# Reviewing an antibody Fv against a Pontibacter LuxR-family regulator

The site on this LuxR-family regulatory protein from Pontibacter posed a problem of mixed chemistry. Its largely helical surface was rich in glutamates, but arginines and exposed nonpolar side chains lay among them, so a binder had to accommodate both charges while covering the greasy patches in between. All structures and binding outcomes described here were computed, and none was measured in a laboratory.

Target sequence: MLKNVQLLNKQECQVIAYLADGLTHEQIGKKLEWSELTVESRLEEMMRKLNMSHSYQLISWAYLEGVLK

Starting Fv: VH: EVQLVQSGAEVKKPGESLKISCKGSGYNFTVSDIGWVRQMPGKGLEWMGMIFPNESDTRYSPSFQGQVTISADKSITTAYLQWSSLKASDTAMYYCARLAGSSSERDSSPWGQGTLVTVSS VL: DIVMTQTPLSSPVTLGQPASISCRSSQSPLYSFSPNWHSWLQQRPGQPPRLLIYKVSNRASGVPDRFSGSGAGTDFTLKISRVEAEDVGVYYCMQILDFIGTFGGGTKVEIK

Folding the sequences together gives this model.
């Protein structure tokens, strides 16, 4: 629970925030100066670290753990 | 025009070091992911690894982890593939490729022309 | 540890006839956005590889419409509706998952 929050760096938390704001992966890439491939690869990595199957679980988890407010 | 131009062919002896280059032009280098691919004589394509130049983040195929170094210099829009000690089994054609990331992007993902590396005694 | 299996290994084809190449990934993508980083490459004799199809079914710039890609999950297909002499070469499927690229073994298309 608290250990899982520590697995994310600042940029990973920013990706989750952009997802919650409804940005597409391409739009997130433009914000972070990443390719769409990089955005999606980072998302795969985050969900694997957090043992999740869908990105909406990532957003829900982020609100529950206080990563997003 | 989007292009990847690689450094010229190399003839080396076992034990020598080598650094080959892949210079990108016609696009924003820092947001393009660059992959390196080996093709041994008469064989198929092998993924070596990739670099995310903006982050200087490099990911290697397990077969190549610790065998080569992938790097980039954003100031001259160039990616590199490097060996500290070449082996005869490193004789191959080496390609760099820009990895297409966006479904809305009309650019093809260019491949470099290849760099032939020959390692023989 | 992903393996991409291409069939056939060789596809001799009469000019003007169709060709079909299959590619199977050993690992199913776990995420809804991930399965689409599948591509097809063409390598003509003596030339570097060239992108034909990206994200499963999108033709790259300058690729004729006789080339089409399809697939989902672990199974992907490249079709050439009418093979021309310039289509001779080796075709590779490629997938990027979790920062790792993987190529199929290649399919040689040749005119018989």
């Amino acid at each position: 629970m608290l250990k899982n929050v520590q697995l994310l760096n600042k940029q990973e938390c920013q990706v989750i925030a952009y997802l919650a704001d409804g940005l597409t992966h391409e739009q997130i890439g433009k914000k972070l100066e990443w390719s769409e491939l990089t955005v999606e690869s980072r998302l795969e990595e985050m969900m694997r670290k957090l043992n999740m199957s869908h990105s909406y679980q990532l957003i829900s988890w982020a609100y529950l753990e206080g990563v997003l407010k | 025009e989007v292009q990847l131009v690689q450094s010229g062919a190399e003839v080396k002896k076992p034990g020598e070091s080598l650094k080959i280059s892949c210079k990108g032009s016609g696009y924003n280098f820092t947001v393009s992911d660059i992959g390196w691919v080996r093709q041994m004589p008469g064989k198929g394509l092998e993924w070596m690894g990739m670099i995310f130049p903006n982050e200087s983040d490099t990911r290697y195929s397990p077969s190549f982890q610790g065998q080569v170094t992938i790097s980039a210099d954003k100031s001259i829009t160039t990616a590199y593939l490097q060996w500290s000690s070449l082996k005869a089994s490193d004789t191959a054609m080496y390609y760099c490729a820009r990895l297409a990331g966006s479904s809305s992007e009309r650019d093809s993902s260019p491949w470099g022309q290849g760099t032939l590396v020959t390692v023989s005694s | 540890d992903i393996v991409m299996t291409q069939t056939p290994l060789s596809s001799p084809v009469t000019l003007g006839q169709p060709a079909s190449i299959s590619c199977r990934s050993s690992q199913s993508p776990l995420y809804s956005f991930s399965p689409n980083w599948h591509s097809w490459l063409q390598q003509r004799p003596g030339q570097p590889p060239r992108l034909l199809i990206y994200k499963v079914s999108n033709r790259a710039s300058g690729v004729p419409d006789r080339f089409s890609g399809s697939g989902a999950g672990t199974d992907f297909t490249l079709k050439i509706s009418r093979v021309e002499a310039e289509d001779v070469g080796v075709y590779y499927c490629m997938q990027i998952l979790d920062f790792i690229g993987t190529f199929g073994g290649g399919t040689k298309v040749e005119i018989k």

Antibody residues carry H: or L: for the heavy or light chain, and residues without a prefix belong to the target. Numbering is sequential along each chain and follows no antibody scheme.

## Step 1: H:p.Val31Ile + H:p.Gly101Ala

H:p.Val31Ile + H:p.Gly101Ala left predicted affinity about level, and the starting design remained the current lead. In CDR-H1, isoleucine rested against Glu33 just as valine had. In CDR-H3, glycine had grazed Glu36 and Leu37, while alanine found no lasting partner. Contact with Leu37 passed from H:Leu99 to H:Ala100, and H:Ser102 settled against Glu26, suggesting a reshuffle with little net benefit.

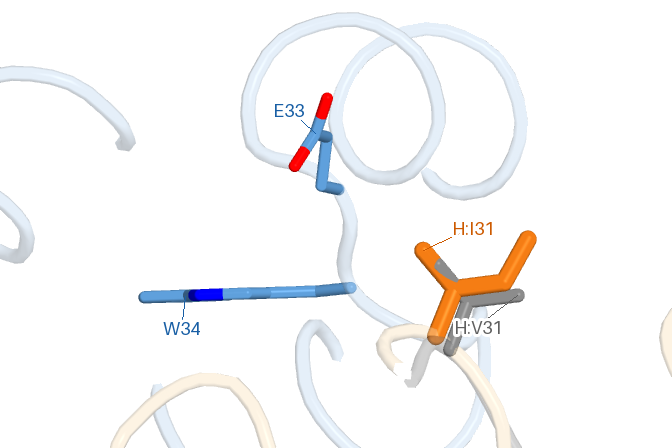
H:p.Val31Ile is shown beside Glu33 and Trp34, with the old side chain gray, the new one orange and target residues blue. Only one of the repeated predictions is pictured each time, with dashes for its possible hydrogen bonds; only those that persist from model to model count as bonds in the text.

## Step 2: H:p.Glu55Asp + L:p.Ser32Glu

Predicted affinity rose with H:p.Glu55Asp + L:p.Ser32Glu, and both mutations entered the current lead. H:Glu55 in CDR-H2 had hydrogen-bonded to Gln11 and Trp34 and leaned on the latter; the shorter aspartate instead formed a salt bridge with Arg42. Nearby, H:Phe52 gained contact with Trp34.

In CDR-L1, L:Ser32 had lacked a stable partner, whereas glutamate reached His54 and Ser55, hydrogen-bonding to the serine's backbone and side chain. Either the new charge pair or the longer reach could have helped, but the mutations were not tested separately.

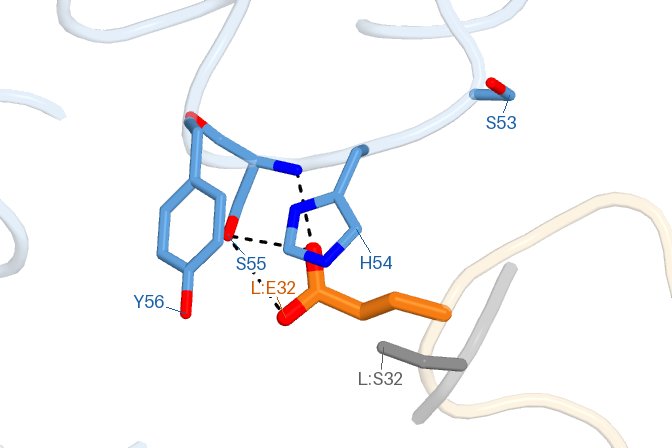
L:p.Ser32Glu is shown with Ser53, His54, Ser55 and Tyr56.

## Step 3: L:p.Trp37Arg

With L:p.Trp37Arg, predicted affinity fell, and the mutation was dropped. The CDR-L1 tryptophan had covered Glu36, Leu37 and Glu40 while hydrogen-bonding to Glu40. Arginine bonded to the Glu40 backbone and formed a salt bridge with Glu44. L:Asn36 also engaged Glu40, although L:Glu32 lost contact with His54. A positive charge suited this acidic stretch in principle, but apparently could not repay the loss of the broad indole surface.

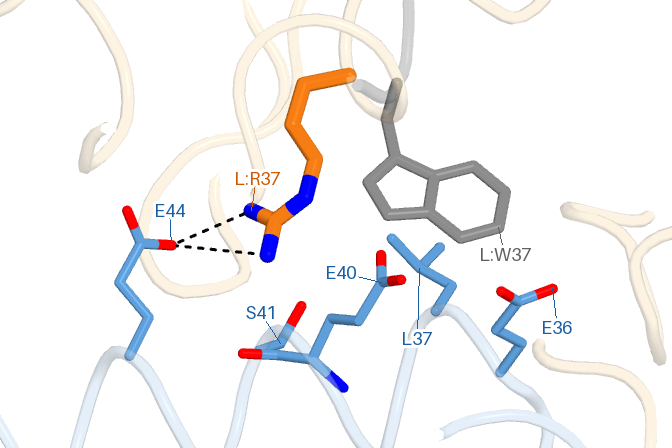
L:p.Trp37Arg appears among Glu36, Leu37, Glu40 and Glu44.

## Step 4: H:p.Asp33Thr + H:p.Arg59Pro

H:p.Asp33Thr + H:p.Arg59Pro brought a steep fall in predicted affinity, and neither was kept. H:Asp33 in CDR-H1 had hydrogen-bonded to Ser35 and Thr38, and H:Arg59 in CDR-H2 had formed a salt bridge with Glu45. The variant could not be placed reliably on the target, so its contacts were unknown. Both charges were removed, and proline may also have strained the backbone, but the blame could not be divided.

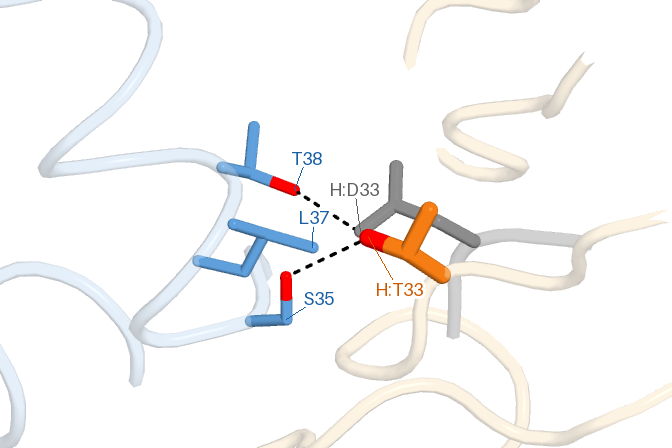
H:p.Asp33Thr is drawn beside Ser35, Leu37 and Thr38.

## Step 5: L:p.Leu97Lys

Predicted affinity hardly moved with L:p.Leu97Lys, so the current lead stood. The CDR-L3 leucine had only brushed Glu44, and lysine made no persistent contact. Placing a positive charge near an acidic surface was evidently not enough to create a salt bridge.

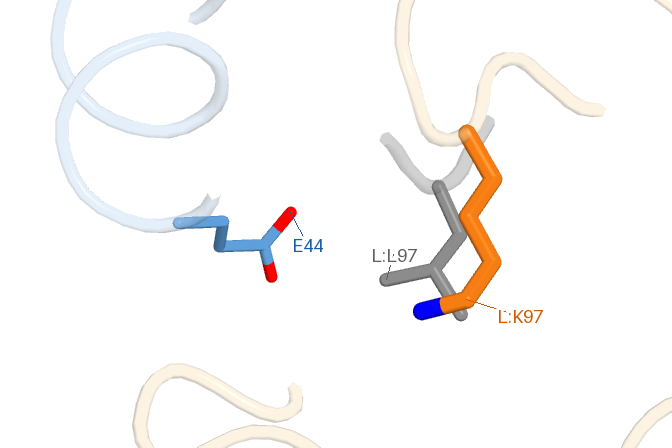
L:p.Leu97Lys is shown with Glu44.

## Step 6: H:p.Phe52Trp + L:p.Tyr31Asp

After H:p.Phe52Trp + L:p.Tyr31Asp, predicted affinity fell sharply, and the pair was discarded. H:Phe52 in CDR-H2 had lain against Trp34 and Thr38, and L:Tyr31 in CDR-L1 against Glu44 and Met47. No dependable binding arrangement emerged for the variant. The larger tryptophan might have crowded its site, and aspartate might have been repelled by Glu44, but neither effect was isolated.

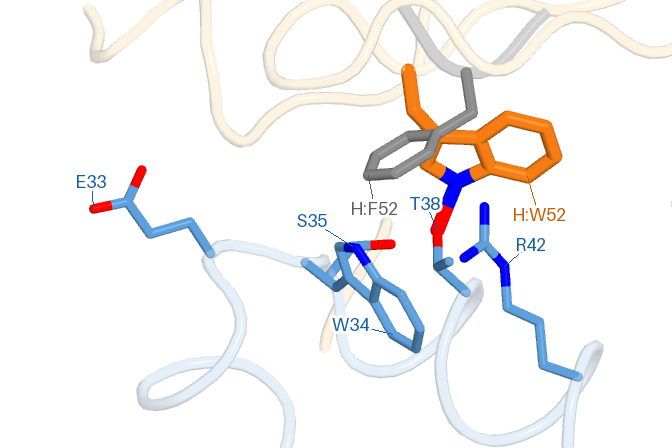
H:p.Phe52Trp appears with Glu33, Trp34, Ser35, Thr38 and Arg42.

## Step 7: L:p.Trp37Leu

L:p.Trp37Leu caused a large fall in predicted affinity and was rejected. Leucine kept the contact with Leu37 but gave up Glu36 and Glu40, including the hydrogen bond, while H:Phe52 lost Trp34. Arginine had cost less here, perhaps because it still offered reach and hydrogen-bond donors. Among the residues tried, only tryptophan combined a donor with a wide, flat face.

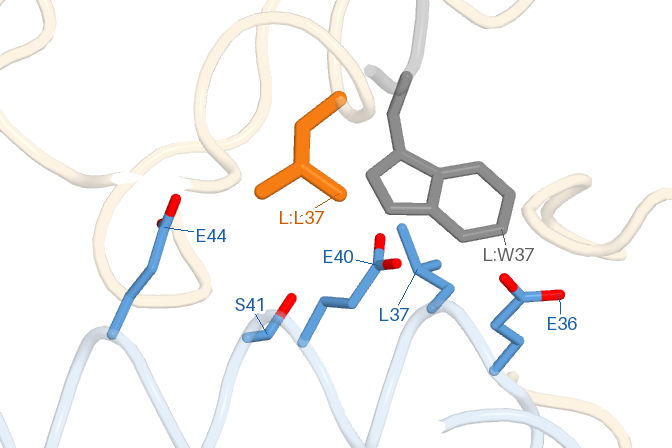
L:p.Trp37Leu is drawn among Glu36, Leu37, Glu40 and Glu44.

## Step 8: L:p.Tyr31Trp

Predicted affinity fell with L:p.Tyr31Trp, leaving the current lead unchanged. Where tyrosine had rested on Glu44 and Met47, tryptophan merely skimmed Ser53, and L:Trp37 lost its packing against Glu40. The larger ring system seemed unable to occupy the tyrosine's place.

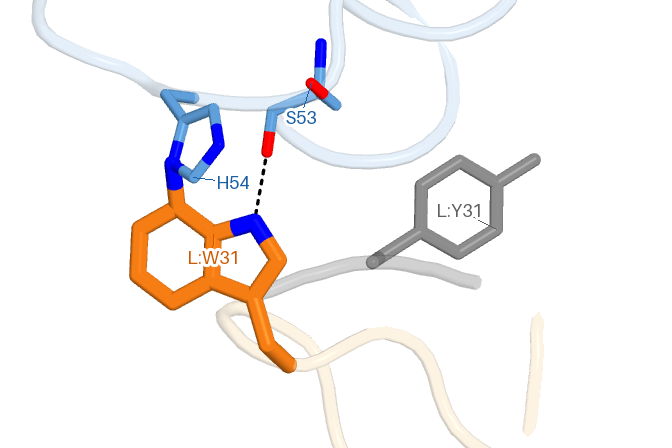
L:p.Tyr31Trp is shown near Ser53 and His54, with the old binder laid onto the new pose.

## Step 9: L:p.Tyr31Val

L:p.Tyr31Val also produced a fall in predicted affinity and was not retained. Valine still touched Glu44 and Met47, but neighboring L:Phe33 lost contact with Glu40. The smaller side chain may have covered the same partners less fully, or supported the loop less well.

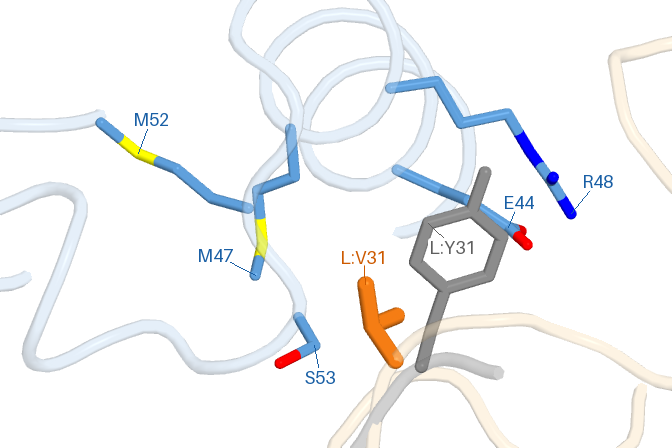
L:p.Tyr31Val appears beside Glu44, Met47, Arg48, Met52 and Ser53.

## Step 10: L:p.Tyr31Gln

On introducing L:p.Tyr31Gln, predicted affinity fell, so tyrosine stayed. Flexible, polar glutamine surrendered the contacts with Glu44 and Met47 and established no stable replacement. Together, the variants suggested that this position preferred a ring of about tyrosine's size.

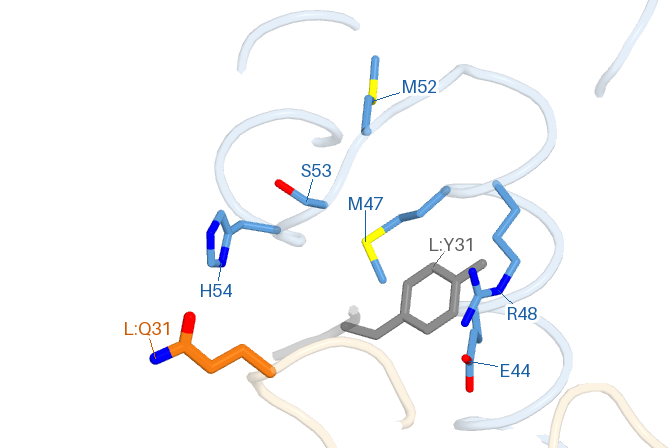
L:p.Tyr31Gln is drawn with Glu44, Met47, Arg48 and the Met52 to His54 segment.

## Step 11: H:p.Arg59Ser

A fall in predicted affinity followed H:p.Arg59Ser, which was set aside. Serine lost arginine's salt bridge to Glu45 and held no partner of its own. The H:Asp55 bridge to Arg42, the H:Asp33 bond to Thr38 and the H:Leu99 contact with Leu37 also disappeared. New contacts from H:Met50 and L:Phe99 to Leu37, and from L:Asn36 to Glu40, did not compensate. The arginine probably helped position the surrounding interface as well as pairing a charge.

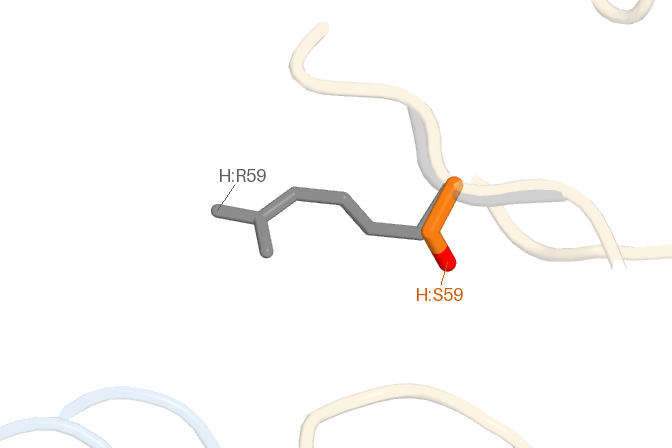
H:p.Arg59Ser is shown with the old binder laid onto the new pose and no target residue near enough to draw.

## Step 12: L:p.Asp98Glu

With L:p.Asp98Glu, predicted affinity rose, and the variant became the current lead. The CDR-L3 aspartate had formed a salt bridge with Arg48. Glutamate preserved it, lay along Glu44, Glu45 and Arg48, and hydrogen-bonded to Glu44 through its own backbone. Contacts also appeared between H:Asp33 and Leu37, L:Leu97 and Glu44, and L:Phe99 and Thr38. The extra methylene seemed to allow a closer fit that outweighed the approach to the like charge of Glu45.

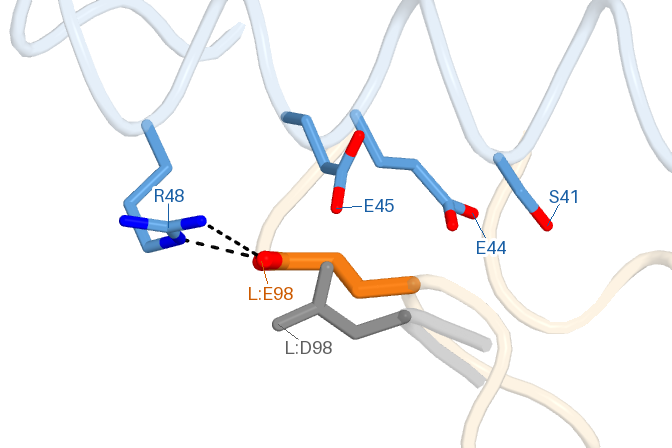
L:p.Asp98Glu appears among Ser41, Glu44, Glu45 and Arg48.

## Step 13: L:p.Glu98Tyr

Predicted affinity fell with L:p.Glu98Tyr, and glutamate was kept. Tyrosine still lay against Glu44 and Arg48, but the salt bridge, backbone hydrogen bond and Glu45 contact were gone. L:Tyr31 and L:Leu97 also lost Glu44, and L:Phe99 lost Thr38. Bulk appeared to be a poor substitute for a carboxylate facing Arg48, even with the repulsion from Glu45 removed.

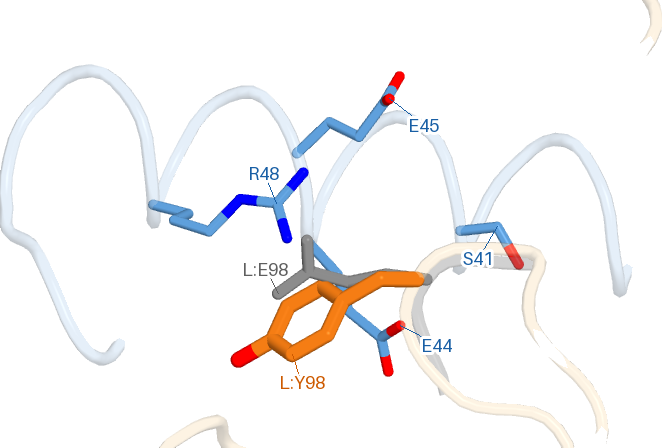
L:p.Glu98Tyr is drawn beside Ser41, Glu44, Glu45 and Arg48.

## Step 14: H:p.Ala100Thr

H:p.Ala100Thr made no appreciable difference to predicted affinity and was not carried forward. This CDR-H3 position exchanged a glancing contact with Leu37 for an equally faint one with Ser35. The added hydroxyl found no hydrogen bond on the target, consistent with a peripheral role.

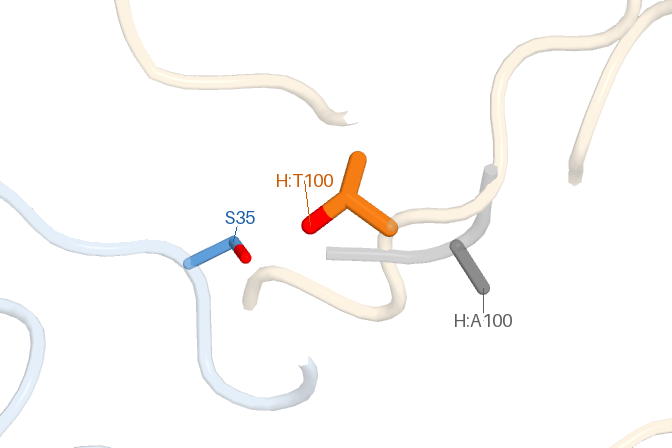
H:p.Ala100Thr is shown with Ser35.

## Step 15: L:p.Phe99Leu

L:p.Phe99Leu led to a fall in predicted affinity, so the current lead held. The CDR-L3 phenylalanine had spanned Thr38, Ser41, Arg42 and Glu45. Leucine retained only Ser41, including the hydrogen bond from its own backbone. Elsewhere, bonding to Glu26 shifted from H:Ser103 to H:Ser102 and H:Ser104, L:Tyr31 gained Arg48, and H:Asp33 lost Leu37. The ring's coverage of successive helical turns probably mattered more than hydrophobicity alone.

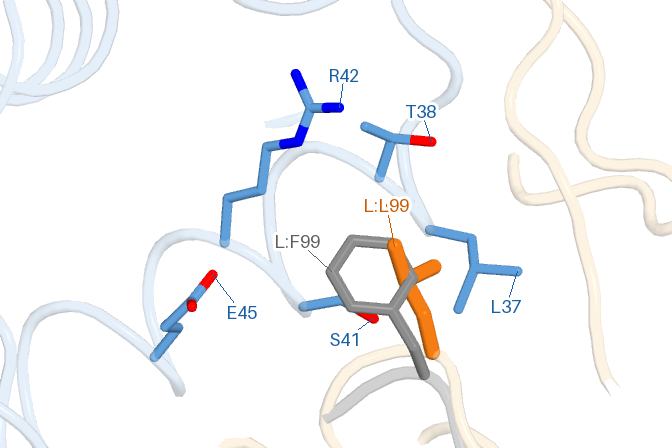
L:p.Phe99Leu appears with Leu37, Thr38, Ser41, Arg42 and Glu45.

## Step 16: H:p.Asn54Leu

After H:p.Asn54Leu, predicted affinity fell, and asparagine was retained. In CDR-H2, leucine pressed against Glu33, which asparagine had only grazed, while L:Trp37 lost its packing against Glu40. The local contacts did not explain the fall, although a nonpolar group beside a carboxylate may have been unfavorable.

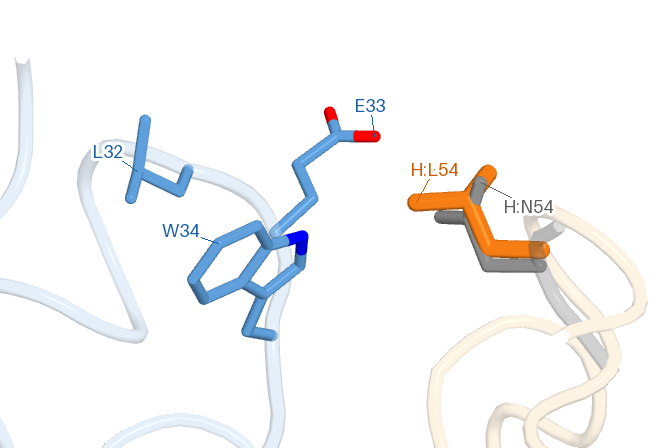
H:p.Asn54Leu is drawn near Leu32, Glu33 and Trp34.

## Step 17: H:p.Phe52Val

H:p.Phe52Val brought a rise in predicted affinity and joined the current lead. Valine kept the contact with Thr38 but released Trp34, and H:Asp33 lost Leu37. In exchange, H:Asn54 hydrogen-bonded to the Leu32 backbone and H:Asp55 to Trp34. Removing the ring may have let CDR-H2 settle so that its polar residues reached these partners.

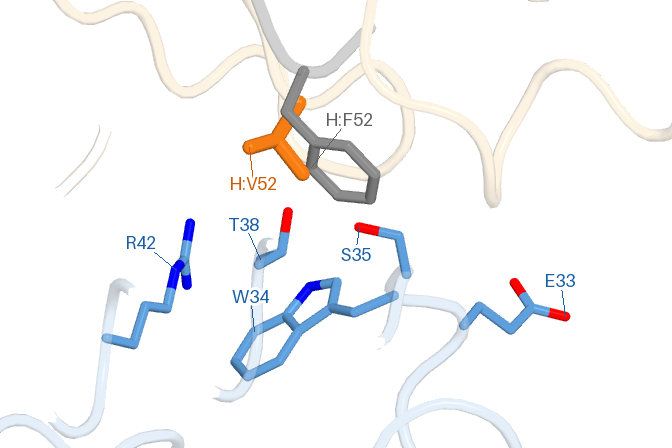
H:p.Phe52Val is shown among Glu33, Trp34, Ser35, Thr38 and Arg42.

## H:p.Phe52Val + H:p.Glu55Asp + L:p.Ser32Glu + L:p.Asp98Glu

The best design overall carried these four mutations. Its predicted affinity was far above that of the starting Fv, and its interface was modelled with confidence.

Final Fv: VH: EVQLVQSGAEVKKPGESLKISCKGSGYNFTVSDIGWVRQMPGKGLEWMGMIVPNDSDTRYSPSFQGQVTISADKSITTAYLQWSSLKASDTAMYYCARLAGSSSERDSSPWGQGTLVTVSS VL: DIVMTQTPLSSPVTLGQPASISCRSSQSPLYEFSPNWHSWLQQRPGQPPRLLIYKVSNRASGVPDRFSGSGAGTDFTLKISRVEAEDVGVYYCMQILEFIGTFGGGTKVEIK

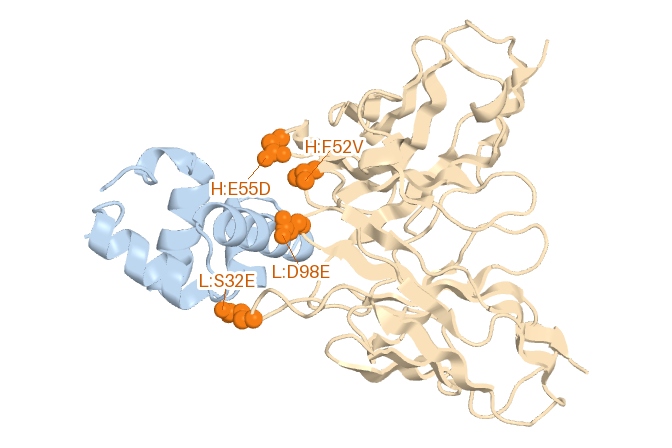
The final complex is shown with the target pale blue, the binder pale orange and the side chains that differ from the start as orange spheres.

## What this target asked of a binder

The predictions favored aromatic side chains laid across the helical surface: L:Tyr31 over Glu44 and Met47, L:Trp37 over Glu36 and Leu37 with a hydrogen bond to Glu40, and L:Phe99 between Thr38 and Glu45. Every replacement tried at these positions lowered predicted affinity. L:Phe33 also made broad contact but was never varied.

Around those rings, the predictions favored charges with the reach to meet specific partners, notably H:Arg59 for Glu45 and L:Glu98 for Arg48. H:Asp55, facing Arg42, and L:Glu32, bonding to the Ser53 to Ser55 segment, were supported only as a pair. A compact valine suited H:52, and polar asparagine suited H:54 better than leucine. H:Asp33 bonded to Ser35 and Thr38, and H:Asp57 paired with Arg42, although neither was tested alone.

The modelled results argued against resizing or removing the tested light-chain rings, giving up the salt bridges to Glu45 and Arg48, or adding positive charge merely because the site was acidic. The mutations tried at H:31, H:100, H:101 and L:97 offered no clear predicted gain.